User: The target is the ATP synthase delta subunit from Gammaproteobacteria: MAELKTVARPYAKAAFEVARDSGQVAEWANMLSVLASATSESKLETALQNPAFSAQEKATALAEVCNEVVTDQGKAYLLNLAENKRLTLLPVISELFEEFKLNYEKAVDVTVTSAFALSTEQEQSLSASLSTKLDRQVNLVSDVDAALIGGVVIRTGDLIIDGSVRGKLAKLAEAINS

The starting minibinder is: SPAAARAAARLIYRLLQRYLRGKARRSGDRREVRRAREMLREIRRIFERVQDGTMTPSDGMDEMLAVLR

Computed backbone of the complex, before any changes:
């Protein structure tokens, strides 16, 4: 069972990244859940692994049985699984996708750009402070931009907080010229 | 679950249907074409019994796969 998750994890991660990047995580979760149910019967393993059936035949049949939820991206995903003999992993893939979805919903990605590289202690302190303020687990990505002169720019989602010296000087210049 | 078993039987039926129809189309041997068409009729009869409840989805899956032997 741990070996099945190891083989299935790259497929689940790929599906999750496609879903996340297109804003369709809920739709993909539902599609994978229905596909997992359709393929969970042990007697199907023999049929889905039978080399007499082509990958196209297997993928098309499965997409047709589940046609209410299977998208064009889902059809391509099913064909890829079938070509690699992984259709029987769909129940495990769905389980792993739900784990990725849960972790994604609990965590926020935060990008911190600073004029000078942050120490490990500075990163940990900033991450902890942001986690408390946001009431979320923080995935901190650190970057360096000497043009900031000092301070930091923090980005999370569409929100940008510019606490850099460059930003403060720009605001001052704007105020003087107004 | 009963819904999952019914979905699995339908999947096996559609898979066998596509396989046997393709085999019949590609074969140049009349005996092979006739045998494929006989198999198609048999899997349809089995699946109809699953749909009307006179055969369990589990037994239907076994019977349909056995047709290929």
């Amino acid at each position: 069972m741990a070996e099945l998750k190891t083989v299935a994890r790259p497929y689940a991660k790929a599906a999750f990244e496609v879903a996340r990047d297109s804003g369709q995580v809920a739709e993909w979760a539902n599609m994978l859940s229905v596909l997992a149910s359709a393929t969970s019967e042990s007697k199907l393993e023999t049929a889905l692994q039978n080399p007499a059936f082509s990958a196209q035949e297997k993928a098309t049949a499965l997409a047709e049985v589940c046609n209410e939820v299977v998208t064009d991206q889902g059809k391509a995903y099913l064909l890829n699984l079938a070509e690699n003999k992984r259709l029987t992993l769909l129940p495990v893939i769905s389980e792993l996708f739900e784990e990725f979805k849960l972790n994604y919903e609990k965590a926020v990605d935060v990008t911190v750009t600073s004029a000078f590289a942050l120490s490990t202690e500075q990163e940990q302190s900033l991450s902890a402070s942001l986690s408390t303020k946001l009431d979320r687990q923080v995935n901190l990505v650190s970057d360096v931009d000497a043009a900031l002169i000092g301070g930091v720019v923090i980005r999370t989602g569409d929100l940008i907080i510019d606490g850099s010296v460059r930003g403060k000087l720009a605001k001052l210049a704007e105020a003087i010229n107004s | 679950s009963p819904a999952a078993a019914r979905a699995a039987a339908r999947l096996i039926y559609r898979l066998l249907q596509r396989y046997l129809r393709g085999k019949a189309r590609r074969s140049g041997d009349r005996r092979e074409v006739r045998r494929a068409r006989e198999m198609l009729r048999e899997i349809r009869r089995i699946f109809e019994r699953v749909q009307d409840g006179t055969m369990t989805p589990s037994d239907g899956m076994d019977e349909m796969l056995a047709v290929l032997r």

Where do they meet?

Expert: The binder's first helix lies along a largely helical target surface, covering Leu44, Ala61, Val65 and the loop residue Phe53. Its third helix meets target Lys43. All structures and outcomes here are predicted, and none is measured.

User: What does L15N do? Binder Leu15 rests against target Phe53, Glu57 and Lys58.

Expert: It is expected to hurt badly, and the mutant has no reliable placement. A small polar amide is probably a poor partner for the ring of Phe53.

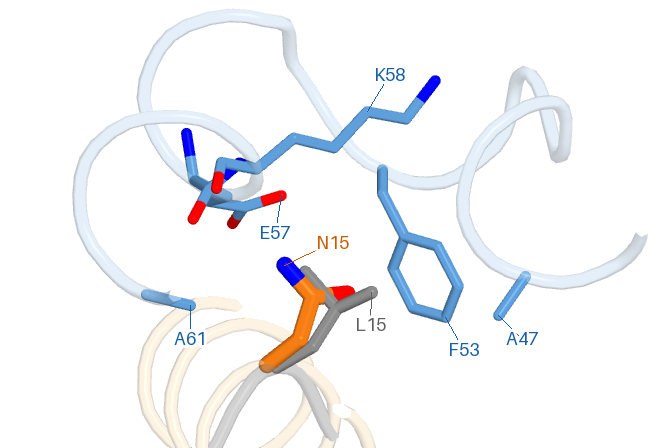
L15N overlaid on the earlier pose near target Phe53, Glu57 and Lys58, with the old side chain gray, the new one orange and target residues blue. Only one of the repeated predictions is pictured each time, with dashes for its possible hydrogen bonds; only those that persist from model to model count as bonds in the text.

User: And A5D? Binder Ala5 only grazes target Glu41.

Expert: The modelled interaction gets weaker, and the pose becomes uncertain. The new carboxylate may be repelled by Glu41.

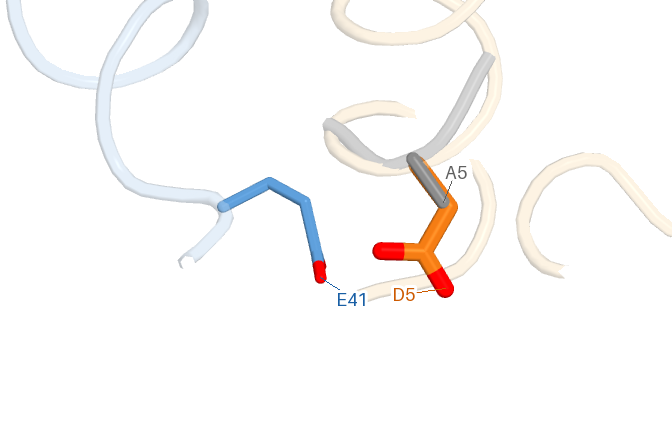
A5D beside target Glu41.

User: Binder Ile12 sits against target Leu44. How about I12Y?

Expert: This mutant is expected to hurt greatly, leaving no trustworthy pose. Tyrosine is likely too bulky for a space that suits isoleucine.

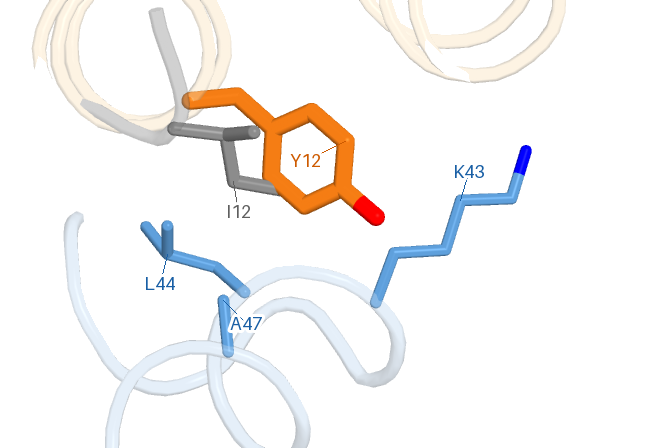
I12Y with target Lys43, Leu44 and Ala47.

User: What about A5R with D62E? Binder Ala5 brushes target Glu41, and binder Asp62 forms a salt bridge with target Lys43.

Expert: The modelled interaction is about unchanged, so the starting design remains the running best. Arg5 still only skims Glu41. Glu62 keeps the salt bridge, though binder Ser58 loses its backbone hydrogen bond to Lys43. One acid seems able to replace the other.

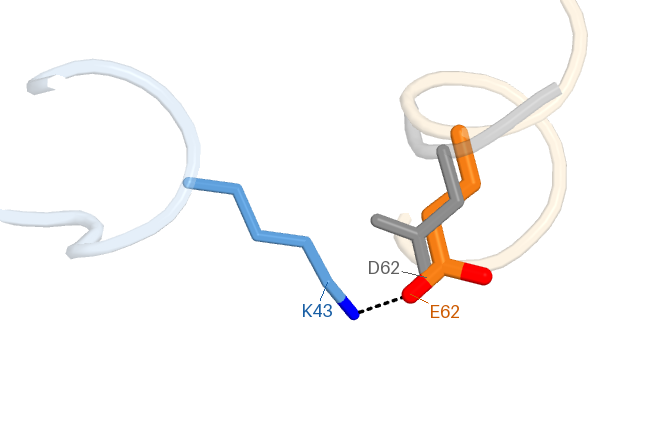
D62E beside target Lys43.

User: Take L15K with R18D. Binder Leu15 covers target Phe53, while binder Arg18 touches target Thr60 and pairs with Glu64.

Expert: The modelled interaction gets far weaker, with no dependable pose. Lys15 puts charge into a hydrophobic contact and Asp18 could repel Glu64. Their effects aren't separated, but losing Leu15 was already costly alone.

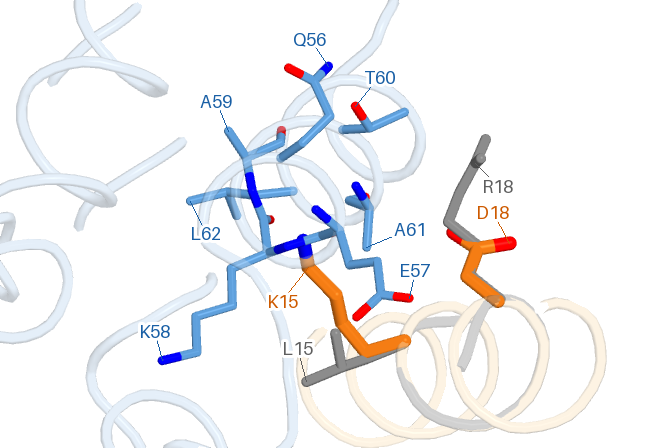
L15K and R18D overlaid on the earlier pose near target Glu57, Lys58, Thr60 and Ala61.

User: And A4G with A8V? Binder Ala4 lightly touches target Ser37, Ser40 and Glu41, and binder Ala8 nestles against target Glu41 and Leu44.

Expert: The pair is expected to hurt severely, and the binder can't be placed with confidence. Glycine may loosen the helix, or branched valine may crowd a spot suited to a methyl group.

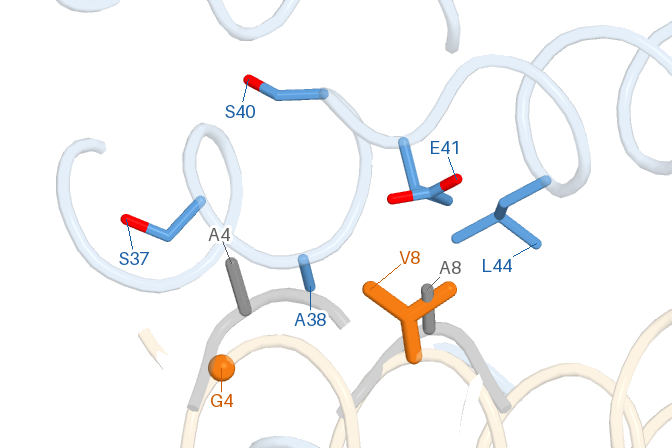
A8V and A4G with target Ser37, Ser40, Glu41 and Leu44.

User: How does A5E with S58D fare? Binder Ala5 is near target Glu41, and binder Ser58 hydrogen-bonds to target Lys43.

Expert: The modelled interaction gets weaker, and no clear pose emerges. An acid near Glu41 echoes A5D, although Asp58 may share the blame.

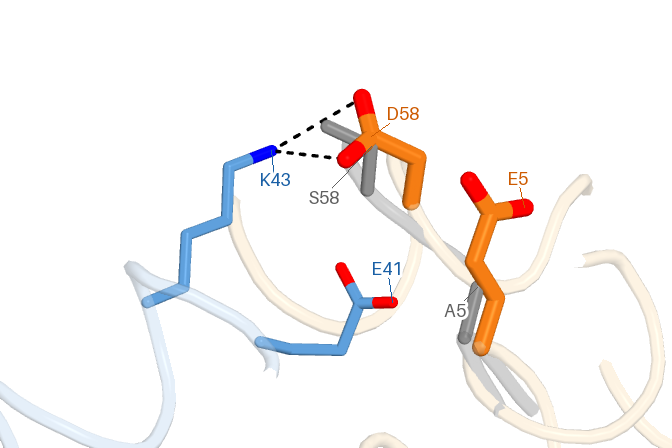
S58D and A5E with target Glu41 and Lys43.

User: What of Y19F with L65P? Binder Tyr19 lies on target Ala52 and Phe53, and binder Leu65 grazes target Lys43 and Ala47.

Expert: These substitutions are expected to hurt a great deal, and the pose is unresolved. Proline probably disrupts the third helix, though removing the tyrosine hydroxyl isn't tested alone.

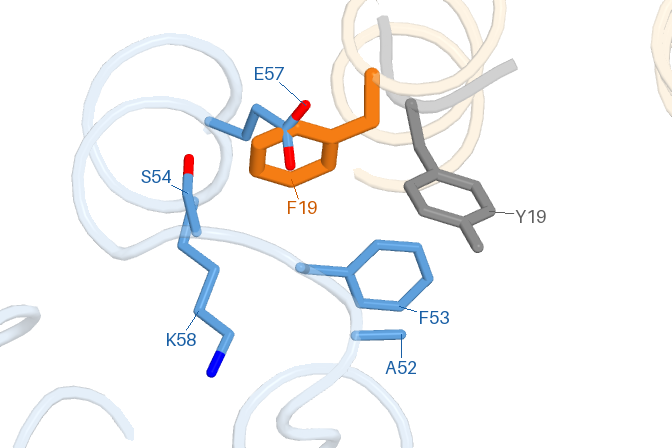
Y19F overlaid on the earlier pose near target Ala52, Phe53 and Glu57.

User: And R14L with Y19H? Binder Arg14 leans on target Val65, and binder Tyr19 on target Ala52 and Phe53.

Expert: The modelled interaction gets stronger, making this mutant the running best. Leu14 lies against target Glu64, while His19 keeps Phe53 but gives up Ala52. Leucine may fit this helical surface better, or the smaller ring may suit the loop, but the contacts don't settle which.

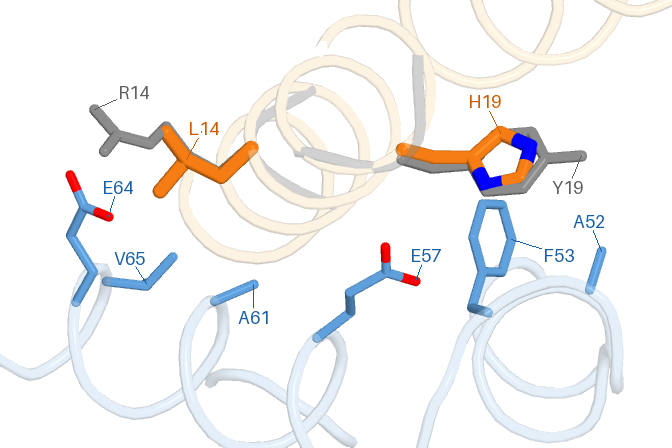
Y19H and R14L with target Ala52, Phe53, Glu64 and Val65.

User: In that design, binder Ala7 hardly reaches target Ala38 and Val65. What does A7M do?

Expert: It is expected to help greatly and is carried forward. Met7 makes full contact with both, and binder Leu14 now meets Val65 too. The long, flexible side chain likely fills a hydrophobic gap that alanine leaves open.

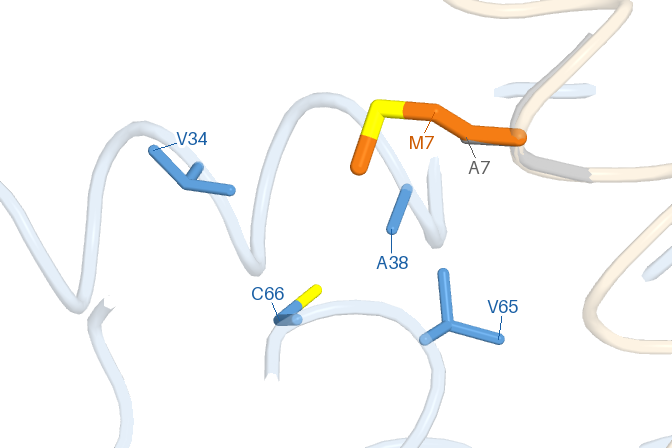
A7M with target Val34, Ala38, Val65 and Cys66.

User: What about A4Q with L11A? Binder Ala4 skims target Ser37, Ser40 and Glu41, while binder Leu11 contacts target Leu44, Ala61, Leu62 and Val65.

Expert: Together they are expected to help, and both join the running best. Gln4 rests on Ser37 and hydrogen-bonds to its backbone, while Ala11 keeps Leu44 and Val65. Binder Met7, Ile12 and Arg18 gain target Val34, Lys43 and Glu57, respectively. A smaller residue at 11 may let the helix settle closer, but neither substitution can be credited alone.

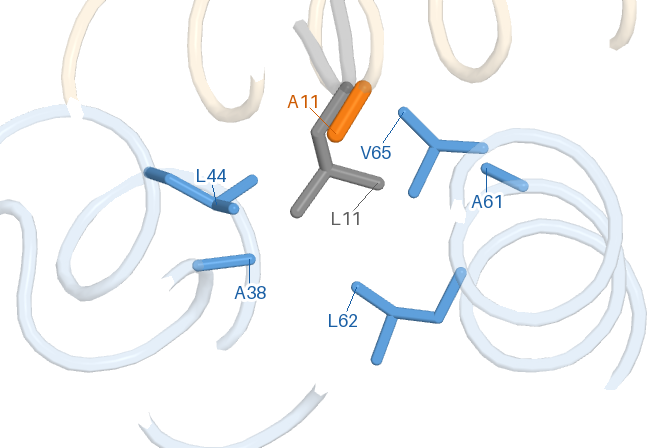
L11A with target Leu44, Ala61, Leu62 and Val65.

User: And A5L with R18E? Binder Ala5 brushes target Glu41, and binder Arg18 touches target Glu57 and Thr60 and forms a salt bridge with Glu64.

Expert: The modelled interaction holds roughly steady, so neither is kept. Leu5 leans on Glu41, while binder Gln4 loses its packing against target Ser37. Glu18 keeps Glu57 and Thr60 but brings a like charge near Glu64. The salt bridge seems dispensable, unless Leu5 offsets its loss.

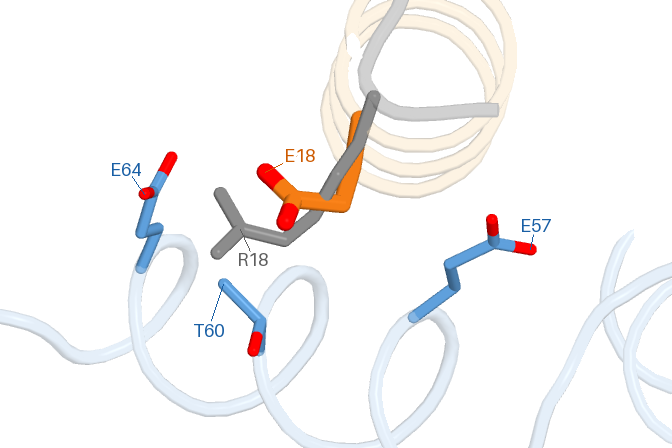
R18E with target Glu57, Thr60 and Glu64.

User: Consider H19L with D62K. Binder His19 now touches target Phe53 and hydrogen-bonds to Glu57, and binder Asp62 pairs with target Lys43.

Expert: The modelled interaction gets much weaker, with no credible pose. Leucine offers neither a ring nor that hydrogen bond, and Lys62 would face another positive charge. Either could be responsible.

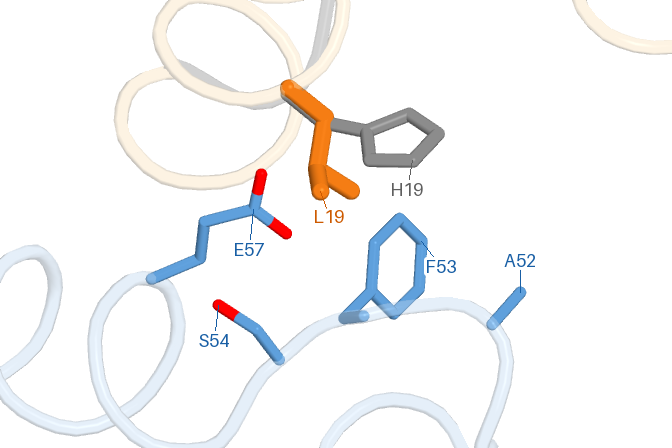
H19L overlaid on the earlier pose near target Ala52, Phe53 and Glu57.

User: What happens with A5V and D62V? Binder Ala5 grazes target Glu41, and binder Asp62 has its salt bridge to target Lys43.

Expert: They are expected to make little difference, and the running best stands. Val5 stays at the margin, and Val62 touches Lys43 without a charge pair. Binder Gln4 loses its packing on target Ser37, and binder Ser58 its backbone hydrogen bond to Lys43. This salt bridge also appears optional.

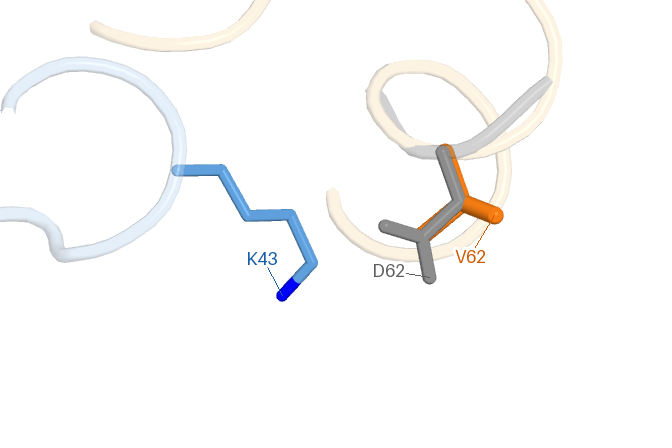
D62V beside target Lys43.

User: And M7E with L15F? Binder Met7 contacts target Val34, Ala38 and Val65, and binder Leu15 contacts target Phe53, Glu57 and Lys58.

Expert: This mutant is expected to hurt heavily. The binder shifts to a different pose, where Glu7 pairs with target Arg86 and Phe15 meets target Ala14, Val18, Trp28 and Tyr77. Charge at 7, extra bulk at 15, or both probably spoil the original fit.

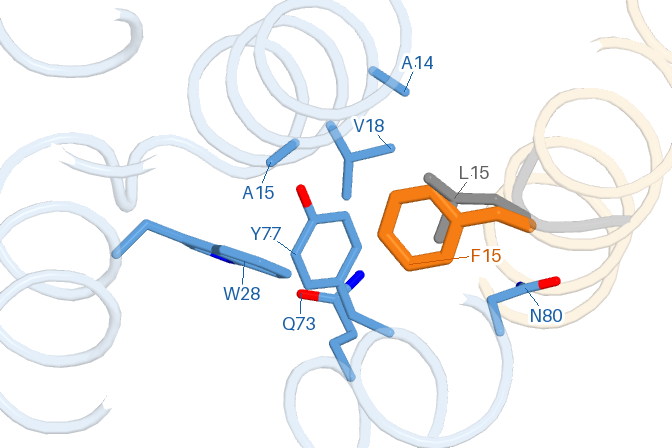
L15F with the old binder overlaid on the new pose, near target Ala14, Val18, Trp28 and Tyr77.

User: How about R18H with S58T? Binder Arg18 touches target Glu57 and Thr60 and pairs with Glu64, and binder Ser58 hydrogen-bonds to target Lys43.

Expert: The modelled interaction stays much the same, and neither is adopted. His18 keeps Thr60 and hydrogen-bonds to Glu64, while Thr58 touches Lys43 without the hydrogen bonds. Both positions seem to tolerate other polar side chains.

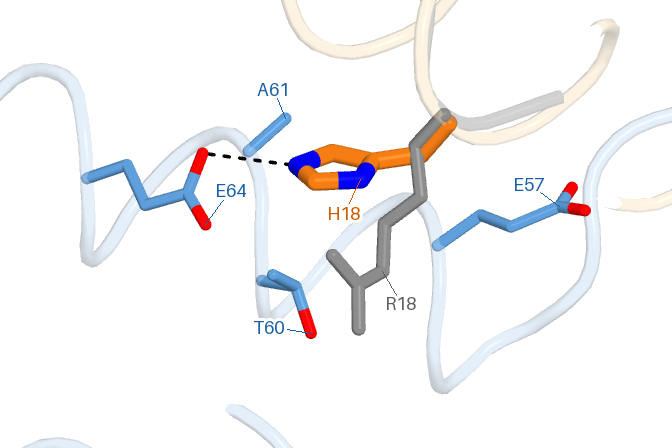
R18H with target Glu57, Thr60 and Glu64.

User: Which design is best overall?

Expert: The one carrying A4Q, A7M, L11A, R14L and Y19H, whose modelled interaction is far stronger than the start's and whose pose is confidently predicted: SPAQARMAARAIYLLLQRHLRGKARRSGDRREVRRAREMLREIRRIFERVQDGTMTPSDGMDEMLAVLR

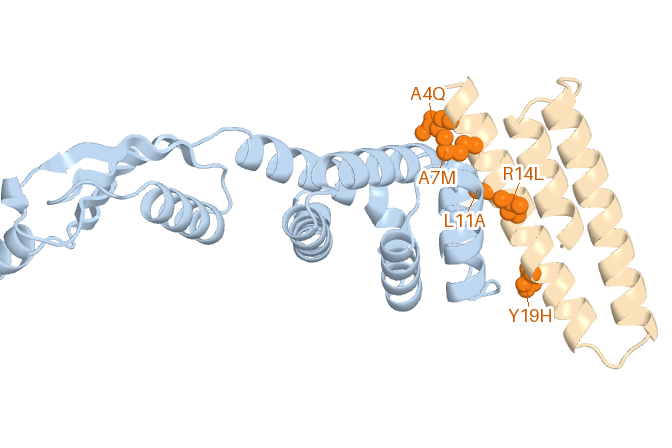
The final complex, with the target pale blue, the binder pale orange and the changed side chains as orange spheres.

User: So what does this target want from a binder?

Expert: The predictions favor a hydrophobic face on the first helix, sized to fit. They most clearly support methionine at 7 against target Val34, Ala38 and Val65, isoleucine at 12 against target Leu44, and leucine at 15 against target Phe53. They also favor small residues at 8 and 11, leucine at 14 over target Val65, glutamine at 4 bonding to target Ser37, and histidine at 19 beside target Phe53 and Glu57, though these are tested only in pairs.

Binder positions 18, 58 and 62 are more forgiving, and their salt bridges and hydrogen bonds appear expendable. The predictions argue against an acid at 5, a bulky ring at 12 and a polar residue at 15. Paired substitutions also cast suspicion on glycine or proline in the helices, charge at 7, and lysine at 62 facing target Lys43.